# Substitutions in a minibinder against a Chryseobacterium DUF4468 protein

The target is a DUF4468 domain-containing protein from Chryseobacterium.

Target sequence: MMKNLLALFLFIYSISFAQKSQIESKVTFSDNRTVDAKIPFITNLFDSNQIDEITISDRKVKILENGQAIKYQPSEIQKIEFVDLKGKPRVFIYFPLESTKTLVELVYDGRKIKWLKAYRRHGYDGSTLTSDVLYKGDIRQPLSLFVNNRKKLKELTADKPELEPLIENINYNRLKEEDLIDLLKRYDE

Starting binder sequence: SEREKAEIRLIFKGTRESLQRPEDPEIVAAFLRAASEIIRFPPLRRLARRKAREFEELARSGLSEDEINKREFRLFAEMFRGLEELEREVRRR

Folding the sequences together gives this model.
Amino acid sequence: MMKNLLALFLFIYSISFAQKSQIESKVTFSDNRTVDAKIPFITNLFDSNQIDEITISDRKVKILENGQAIKYQPSEIQKIEFVDLKGKPRVFIYFPLESTKTLVELVYDGRKIKWLKAYRRHGYDGSTLTSDVLYKGDIRQPLSLFVNNRKKLKELTADKPELEPLIENINYNRLKEEDLIDLLKRYDE
Amino acid sequence: SEREKAEIRLIFKGTRESLQRPEDPEIVAAFLRAASEIIRFPPLRRLARRKAREFEELARSGLSEDEINKREFRLFAEMFRGLEELEREVRRR
């Protein structure tokens, strides 16, 4: 009984308000100046240890400097680095080939290929949408449920056909970051 | 009603976010059970309870990780279709 009442209370509380918190970060501006600052964030409805990335990938980037909130255009920022609530290092960058209006997350930065995540808000239900995209130079290759990911990755890495078994074994419906990063590292070798 | 629309949007939000960043089936089931206790729109409450049972069954199925992932994706897709149908019904009122 007490567990059910607690779960109901937490559910009701969660649907009423997202909690605001701050996280320590290192911000590098477009002029290469670096500061230690805090970024405000909200968390996922189901997982209070999961940040909602839309807060960082907004049209204005809010940064807390000495207790004051300052809003920057994404183009004023080169990158933001922090450790998230699960202990994972995160990097958000200004990457105008993908977006001039928001920062994007840099998941893997290799010699030949970058893996980026772009975030946006769904207009109907307010959910945070994530787009996975690979860049090989200027070649943009999305990964999604609506793309034949295996075929497209084979085409993108065709100069190393020995990677085909790894490409086939990745679960694109429940993508584990380490699996794709391992593939991309092998391609970059 | 506006309450009915808001309830549908809440479940859409949870479903869409879970599809992109899949939660374990038992976590999805627990959410749907909790939501069904406060949903006032009966067709949505029935959908939430039915899907909660299906995610619970999947969670205890003993199937491989790959098979669980495939079935979970199907459950989310079915939930989207059910939500779209209910949204259309409420919009017609």
């Amino acid at each position: 009984m007490m567990k059910n009442l607690l779960a109901l209370f937490l559910f009701i509380y969660s649907i009423s308000f997202a909690q605001k918190s701050q996280i320590e970060s290192k911000v590098t501006f477009s002029d290469n100046r670096t500061v230690d600052a805090k970024i405000p964030f909200i968390t996922n409805l189901f997982d209070s240890n999961q940040i909602d990335e839309i807060t960082i990938s907004d049209r204005k980037v809010k940064i807390l400097e000495n207790g004051q909130a300052i809003k920057y255009q994404p183009s004023e920022i080169q990158k933001i680095e922090f450790v998230d609530l699960k202990g994972k290092p995160r990097v958000f960058i200004y990457f105008p080939l993908e977006s001039t209006k928001t920062l994007v997350e840099l998941v893997y930065d290799g010699r030949k290929i970058k893996w980026l995540k772009a975030y946006r808000r769904h207009g109907y239900d307010g959910s945070t949408l994530t787009s996975d995209v690979l860049y090989k130079g200027d070649i943009r290759q999305p990964l999604s449920l609506f793309v034949n990911n295996r075929k497209k990755l084979k085409e993108l890495t065709a100069d190393k056909p020995e990677l085909e078994p790894l490409i086939e074994n990745i679960n694109y419906n429940r993508l584990k970051e380490e699996d794709l990063i391992d593939l991309l590292k092998r391609y970059d070798e | 009603s506006e309450r009915e629309k808001a309830e549908i949007r809440l479940i859409f939000k949870g479903t869409r976010e879970s599809l992109q960043r899949p939660e374990d089936p038992e976590i999805v089931a627990a959410f749907l059970r909790a939501a069904s206790e406060i949903i006032r729109f009966p067709p949505l409450r029935r959908l939430a309870r039915r899907k909660a049972r299906e995610f619970e069954e999947l969670a205890r199925s003993g199937l491989s990780e790959d098979e669980i992932n495939k079935r979970e994706f199907r459950l989310f897709a079915e939930m989207f279709r059910g939500l779209e149908e209910l949204e259309r019904e409420v919009r017609r009122r």

All structures and binding effects described here come from computation rather than measurement.

1. The first mutant is I11->V/A34->K, in binder helices 1 and 2 respectively. Neither original residue has a steady contact with the target. The mutant's predicted grip on the target is tighter than before, and it becomes the parent sequence. The pose shifts: K34 lies against target F46, and the backbone of binder E23 hydrogen bonds to target R174. V11 makes no lasting contact. Lysine's long hydrocarbon stem may cover a ring that alanine cannot reach, although this mutant does not separate the two substitutions.

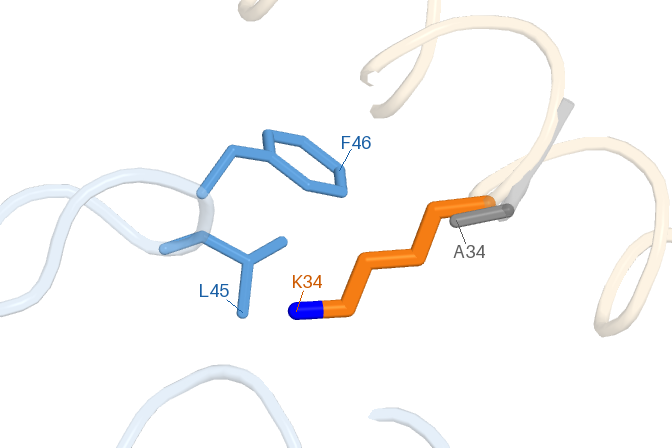
A34->K near target L45 and F46, with the old binder laid onto the new pose, the old side chain gray, the new one orange and target residues blue. The close-ups each come from a single predicted structure, whose polar contacts are dashed; the description keeps to bonds found in a majority of the models.

2. E72->L replaces a helix 4 glutamate that forms a salt bridge with target R174. The binder bearing it is predicted to perform like the parent sequence, which stays unchanged. L72 only grazes that arginine, and binder E23 loses its backbone hydrogen bond. The salt bridge from position 72 appears dispensable.

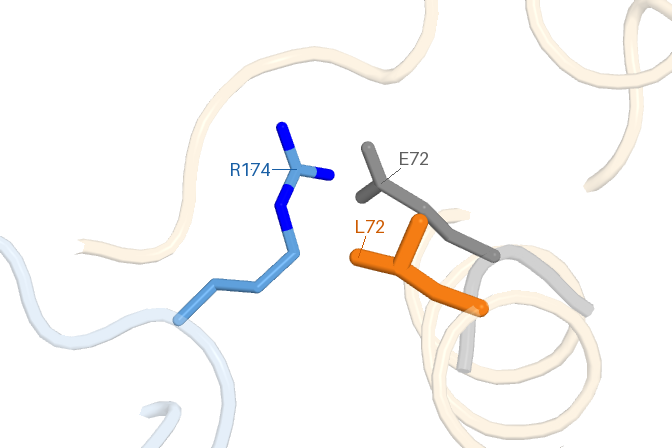
E72->L beside target R174.

3. P22->G alters the loop after binder helix 1, where the proline's backbone hydrogen bonds to target R174. All told, this mutant is predicted to bind more strongly, and it is carried forward. G22 only brushes target N173 and R174, while binder E65 gains a salt bridge to that arginine and binder R3 meets target F11. Binder Q20, R21 and E23 lose polar contacts. Glycine's flexibility may let the neighboring helices settle more favorably.

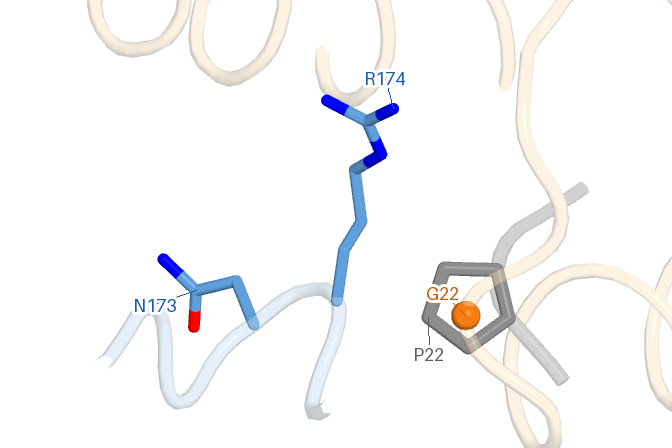
P22->G with target N173 and R174.

4. I27->Y changes a helix 2 residue with no steady target contact. If the binder takes on this substitution, its engagement with the target is expected to be enhanced, so Y27 joins the parent sequence. The tyrosine rests against target D47 and hydrogen bonds to it. Binder R21 regains its salt bridge with target E53, while binder D24 and E65 lose theirs with target R174. The benefit plausibly comes from a longer side chain that offers a hydroxyl to the carboxylate.

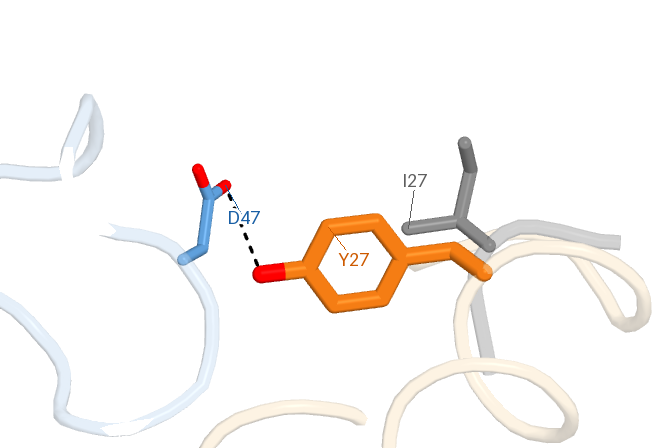
I27->Y beside target D47.

5. K34->I replaces the helix 2 lysine, which by now both lies against target F46 and hydrogen bonds to its backbone. Predicted affinity is greatly diminished versus the parent sequence, and K34 stays. I34 scarcely reaches the phenylalanine. Binder Y27 also leaves target D47, and binder R21 loses its salt bridge. A short, branched side chain probably lacks both the reach and the hydrogen bond donor useful here.

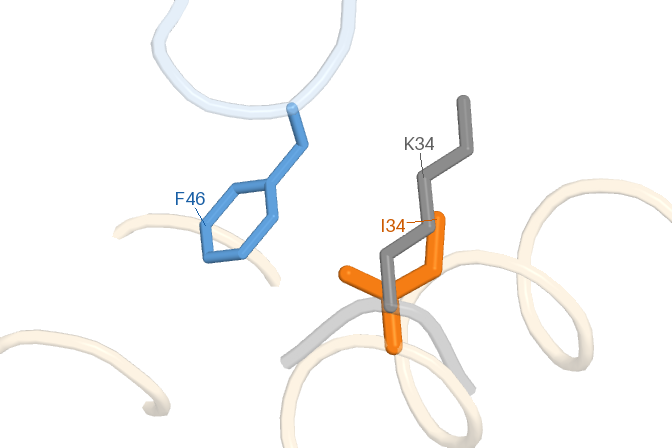
K34->I beside target F46.

6. P43->A/E72->L changes a helix 3 proline with no steady target contact and the glutamate paired with target R174. In this binder, the pair does not appreciably alter predicted binding and is not kept. A43 makes no lasting contact, and L72 leans on the arginine, which gains salt bridges from binder D24 and E65. Binder N69 hydrogen bonds to target N171, but binder Y27 loses target D47. These gains and losses may cancel.

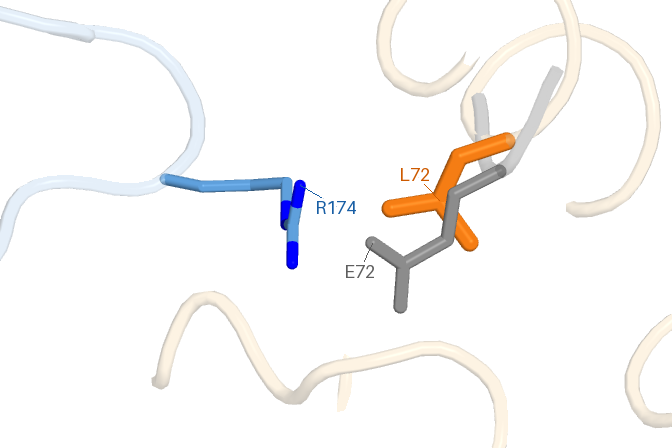
The E72->L substitution of this pair, with target R174.

7. R3->Y/D24->Q replaces a helix 1 arginine that touches target L8 and a loop aspartate that just reaches target R174. The mutant's modelled grip is looser than before, so the parent sequence stands. Y3 has no steady contact, and Q24 lies against target R174. Binder Y27 loses target D47, and binder K34 no longer packs against target F46. Losing either the arginine's contact or the loop's negative charge could contribute.

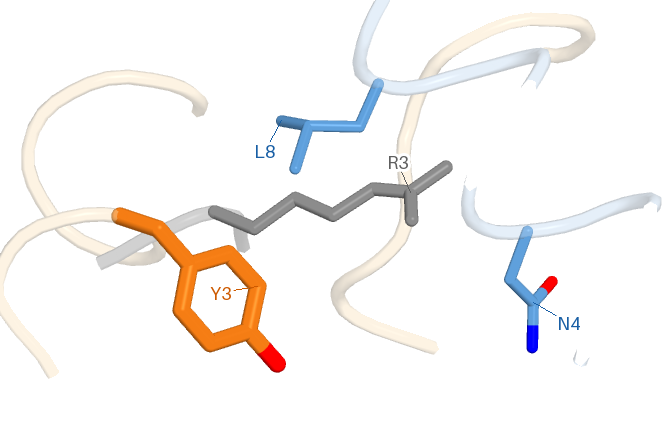
R3->Y with target N4 and L8.

8. A35->Q enlarges a helix 2 alanine that sits against target F46. The binder bearing it is predicted to underperform the parent sequence, and A35 is retained. Q35 still touches the phenylalanine, but binder Y27 and K34 lose their hydrogen bonds. Binder K13 gains a hydrogen bond to the backbone of target G126 while coming close to the like charge of target R121. The extra bulk probably disturbs a snug fit along helix 2.

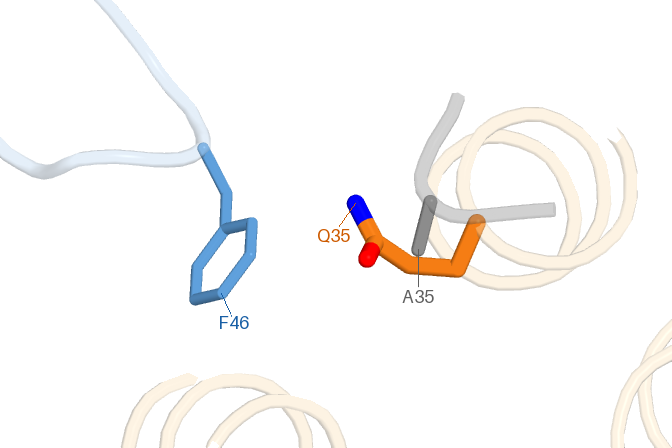
A35->Q beside target F46.

9. L19->P/E65->N changes a helix 1 leucine that grazes target L145 and a helix 4 glutamate salt-bridged to target K176. All told, the mutant is predicted to bind far more weakly, and it is dropped. No reliable pose emerges, so new contacts cannot be assigned. Proline may distort the end of helix 1, and asparagine cannot keep the charge pair, but their effects are not separated.

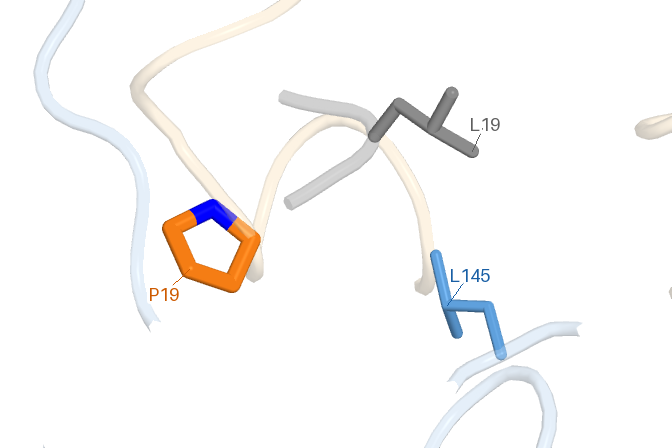
L19->P near target L145, with the mutant laid onto the earlier design's pose.

10. F12->A/E87->P alters two neighbors of target Y124. In helix 1, F12 packs against it and target D125, while in helix 4, E87 touches and hydrogen bonds to it. If the binder takes on both, its engagement is expected to be impaired, so neither is kept. A12 reaches only target D125, P87 has no steady contact, and binder K34 loses its packing against target F46. Uncovering the tyrosine and placing proline in a helix are both plausible costs.

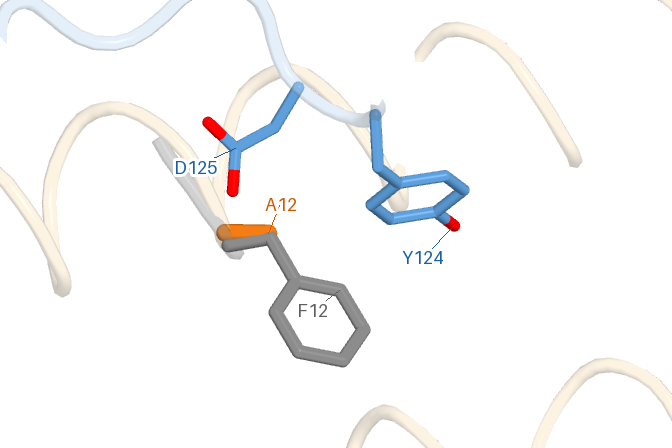
F12->A with target Y124 and D125.

11. K13->Y/K34->R replaces two lysines. K13 in helix 1 lies along target D125, G126 and S127, and K34 holds target F46 through packing and a hydrogen bond to its backbone. Computed affinity is sharply diminished versus the parent sequence, which keeps both lysines. The mutant cannot be placed on the target with confidence. Tyrosine may crowd the target's turn, or arginine's broad tip may fit poorly at position 34, but there are no contacts to decide the matter.

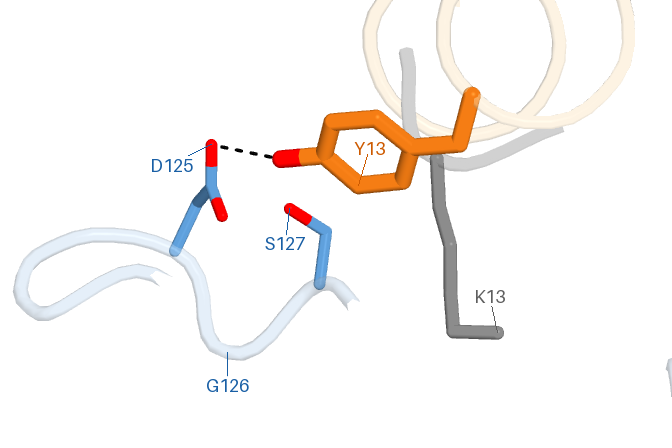
K13->Y with target D125, G126 and S127.

12. N69->D/E72->L changes two helix 4 residues. N69 lightly touches target N171 and R174, and E72 forms a salt bridge with the latter. In this binder, the pair boosts predicted binding and enters the parent sequence. D69 hydrogen bonds to target N171 and takes over the salt bridge, L72 packs against the arginine, and binder D24 pairs with it again. Since E72->L is about neutral in mutants 2 and 6, the acid may simply be better placed at 69. N69->D is not tested alone, however, and may need the leucine.

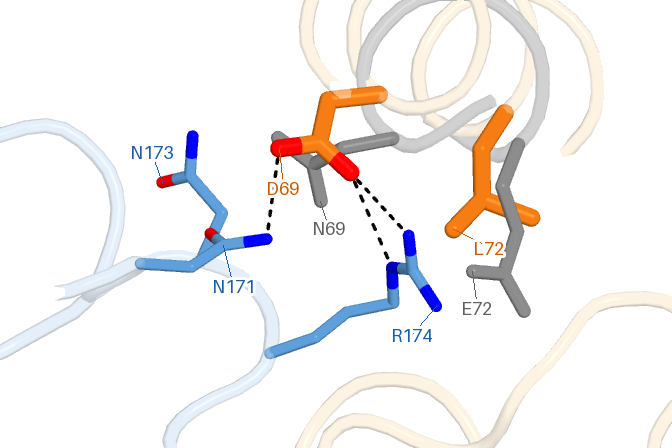
N69->D/E72->L with target N171, N173 and R174.

13. M79->V shortens a helix 4 residue with no steady target contact. The mutant's predicted grip is hardly tighter or looser than before, and M79 stays. V79 makes no lasting contact either, which probably explains why the change matters so little.

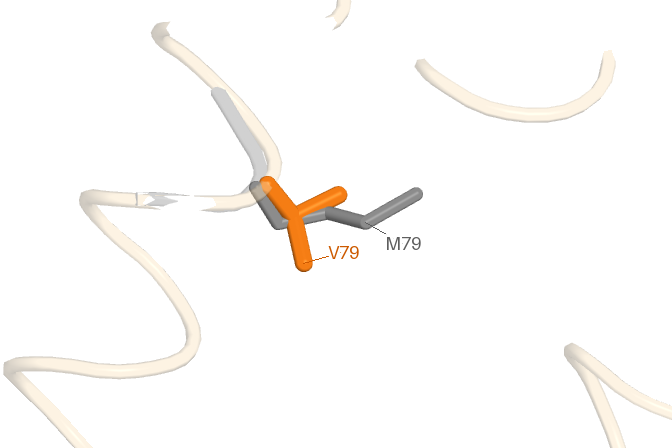
M79->V, with the old binder laid onto the new pose and no target residue close enough to draw.

14. D24->H/D69->T replaces the loop and helix 4 aspartates that pair with target R174, of which D69 also hydrogen bonds to target N171. The binder bearing both is predicted to underperform the parent sequence by a wide margin and is set aside. H24 only skims the arginine, and T69 touches target N173 and R174 without the earlier polar bonds. Binder F73 shifts from target F146 to L145. Stripping the arginine of both acidic partners is the likely cause.

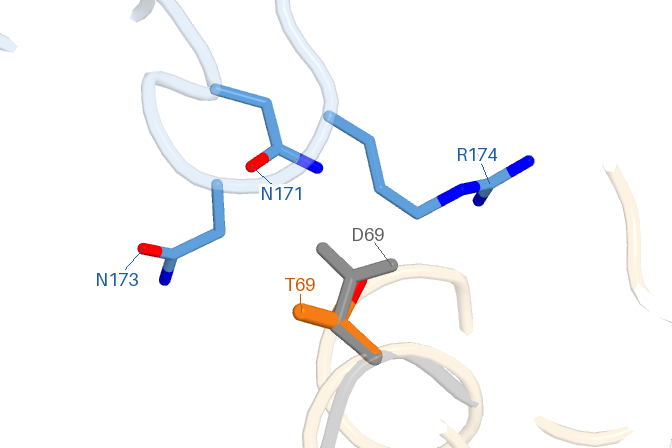
D69->T near target N171, N173 and R174, with the old binder laid onto the new pose.

15. D69->P/L72->Y replaces the helix 4 aspartate bonded to target N171 and R174, along with the leucine lying against that arginine. All told, the mutant is predicted to bind much more weakly, and the parent sequence stands. P69 touches target N173 and Y72 rests on target R174, but position 69 loses its hydrogen bond and salt bridge. That loss, helix strain from proline and the bulk of tyrosine could each contribute.

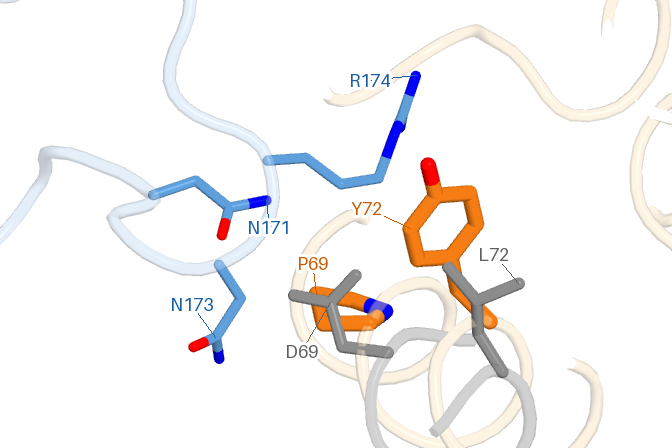
D69->P/L72->Y with target N171, N173 and R174.

The best design overall is mutant 12, which carries I11->V/P22->G/I27->Y/A34->K/N69->D/E72->L. It is predicted to bind far better than the starting binder, and its interface is modelled with confidence.

Final binder sequence: SEREKAEIRLVFKGTRESLQRGEDPEYVAAFLRKASEIIRFPPLRRLARRKAREFEELARSGLSEDEIDKRLFRLFAEMFRGLEELEREVRRR

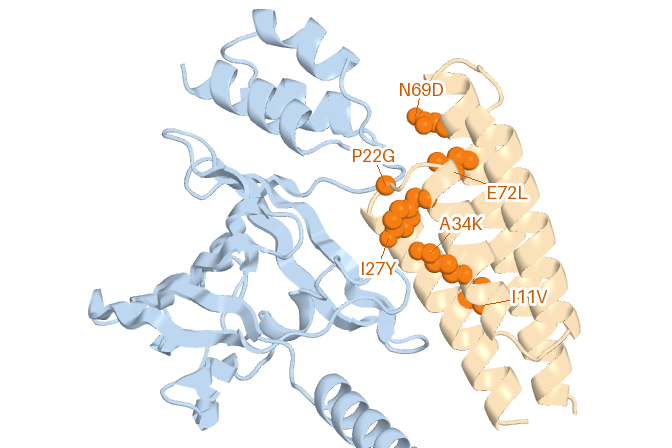
The whole final complex, with the target pale blue, the binder pale orange and the side chains that differ from the start as orange spheres.

The predictions favor a binder that covers three patches of this target. Along target H122 to T130, binder helix 1 keeps its original contact residues. Binder R9 and the aromatic F12 cover target Y124, binder K13 follows the turn, and binder R16 pairs with target D125. Binder E17 and Q20 hydrogen bond to the target backbone, and nearby binder R21 pairs with target E53. Of these binder positions, only 12 and 13 are varied, each alongside another substitution, so the case for keeping them rests mainly on modelled contacts.

Around target F46 and D47, the predictions favor a long side chain with a hydrogen bond donor at binder position 34, as lysine provides, a small residue at 35 and tyrosine at 27. Binder L10 and F31 add nonpolar packing. Around target R174, they favor aspartates at binder positions 24 and 69, leucine at 72 in that combination, and a flexible glycine at 22.

The predictions argue against isoleucine at binder position 34, glutamine's bulk at 35 and removing both acids beside target R174. Every mutant that puts a new proline into a helix also fares worse, though each carries a second substitution.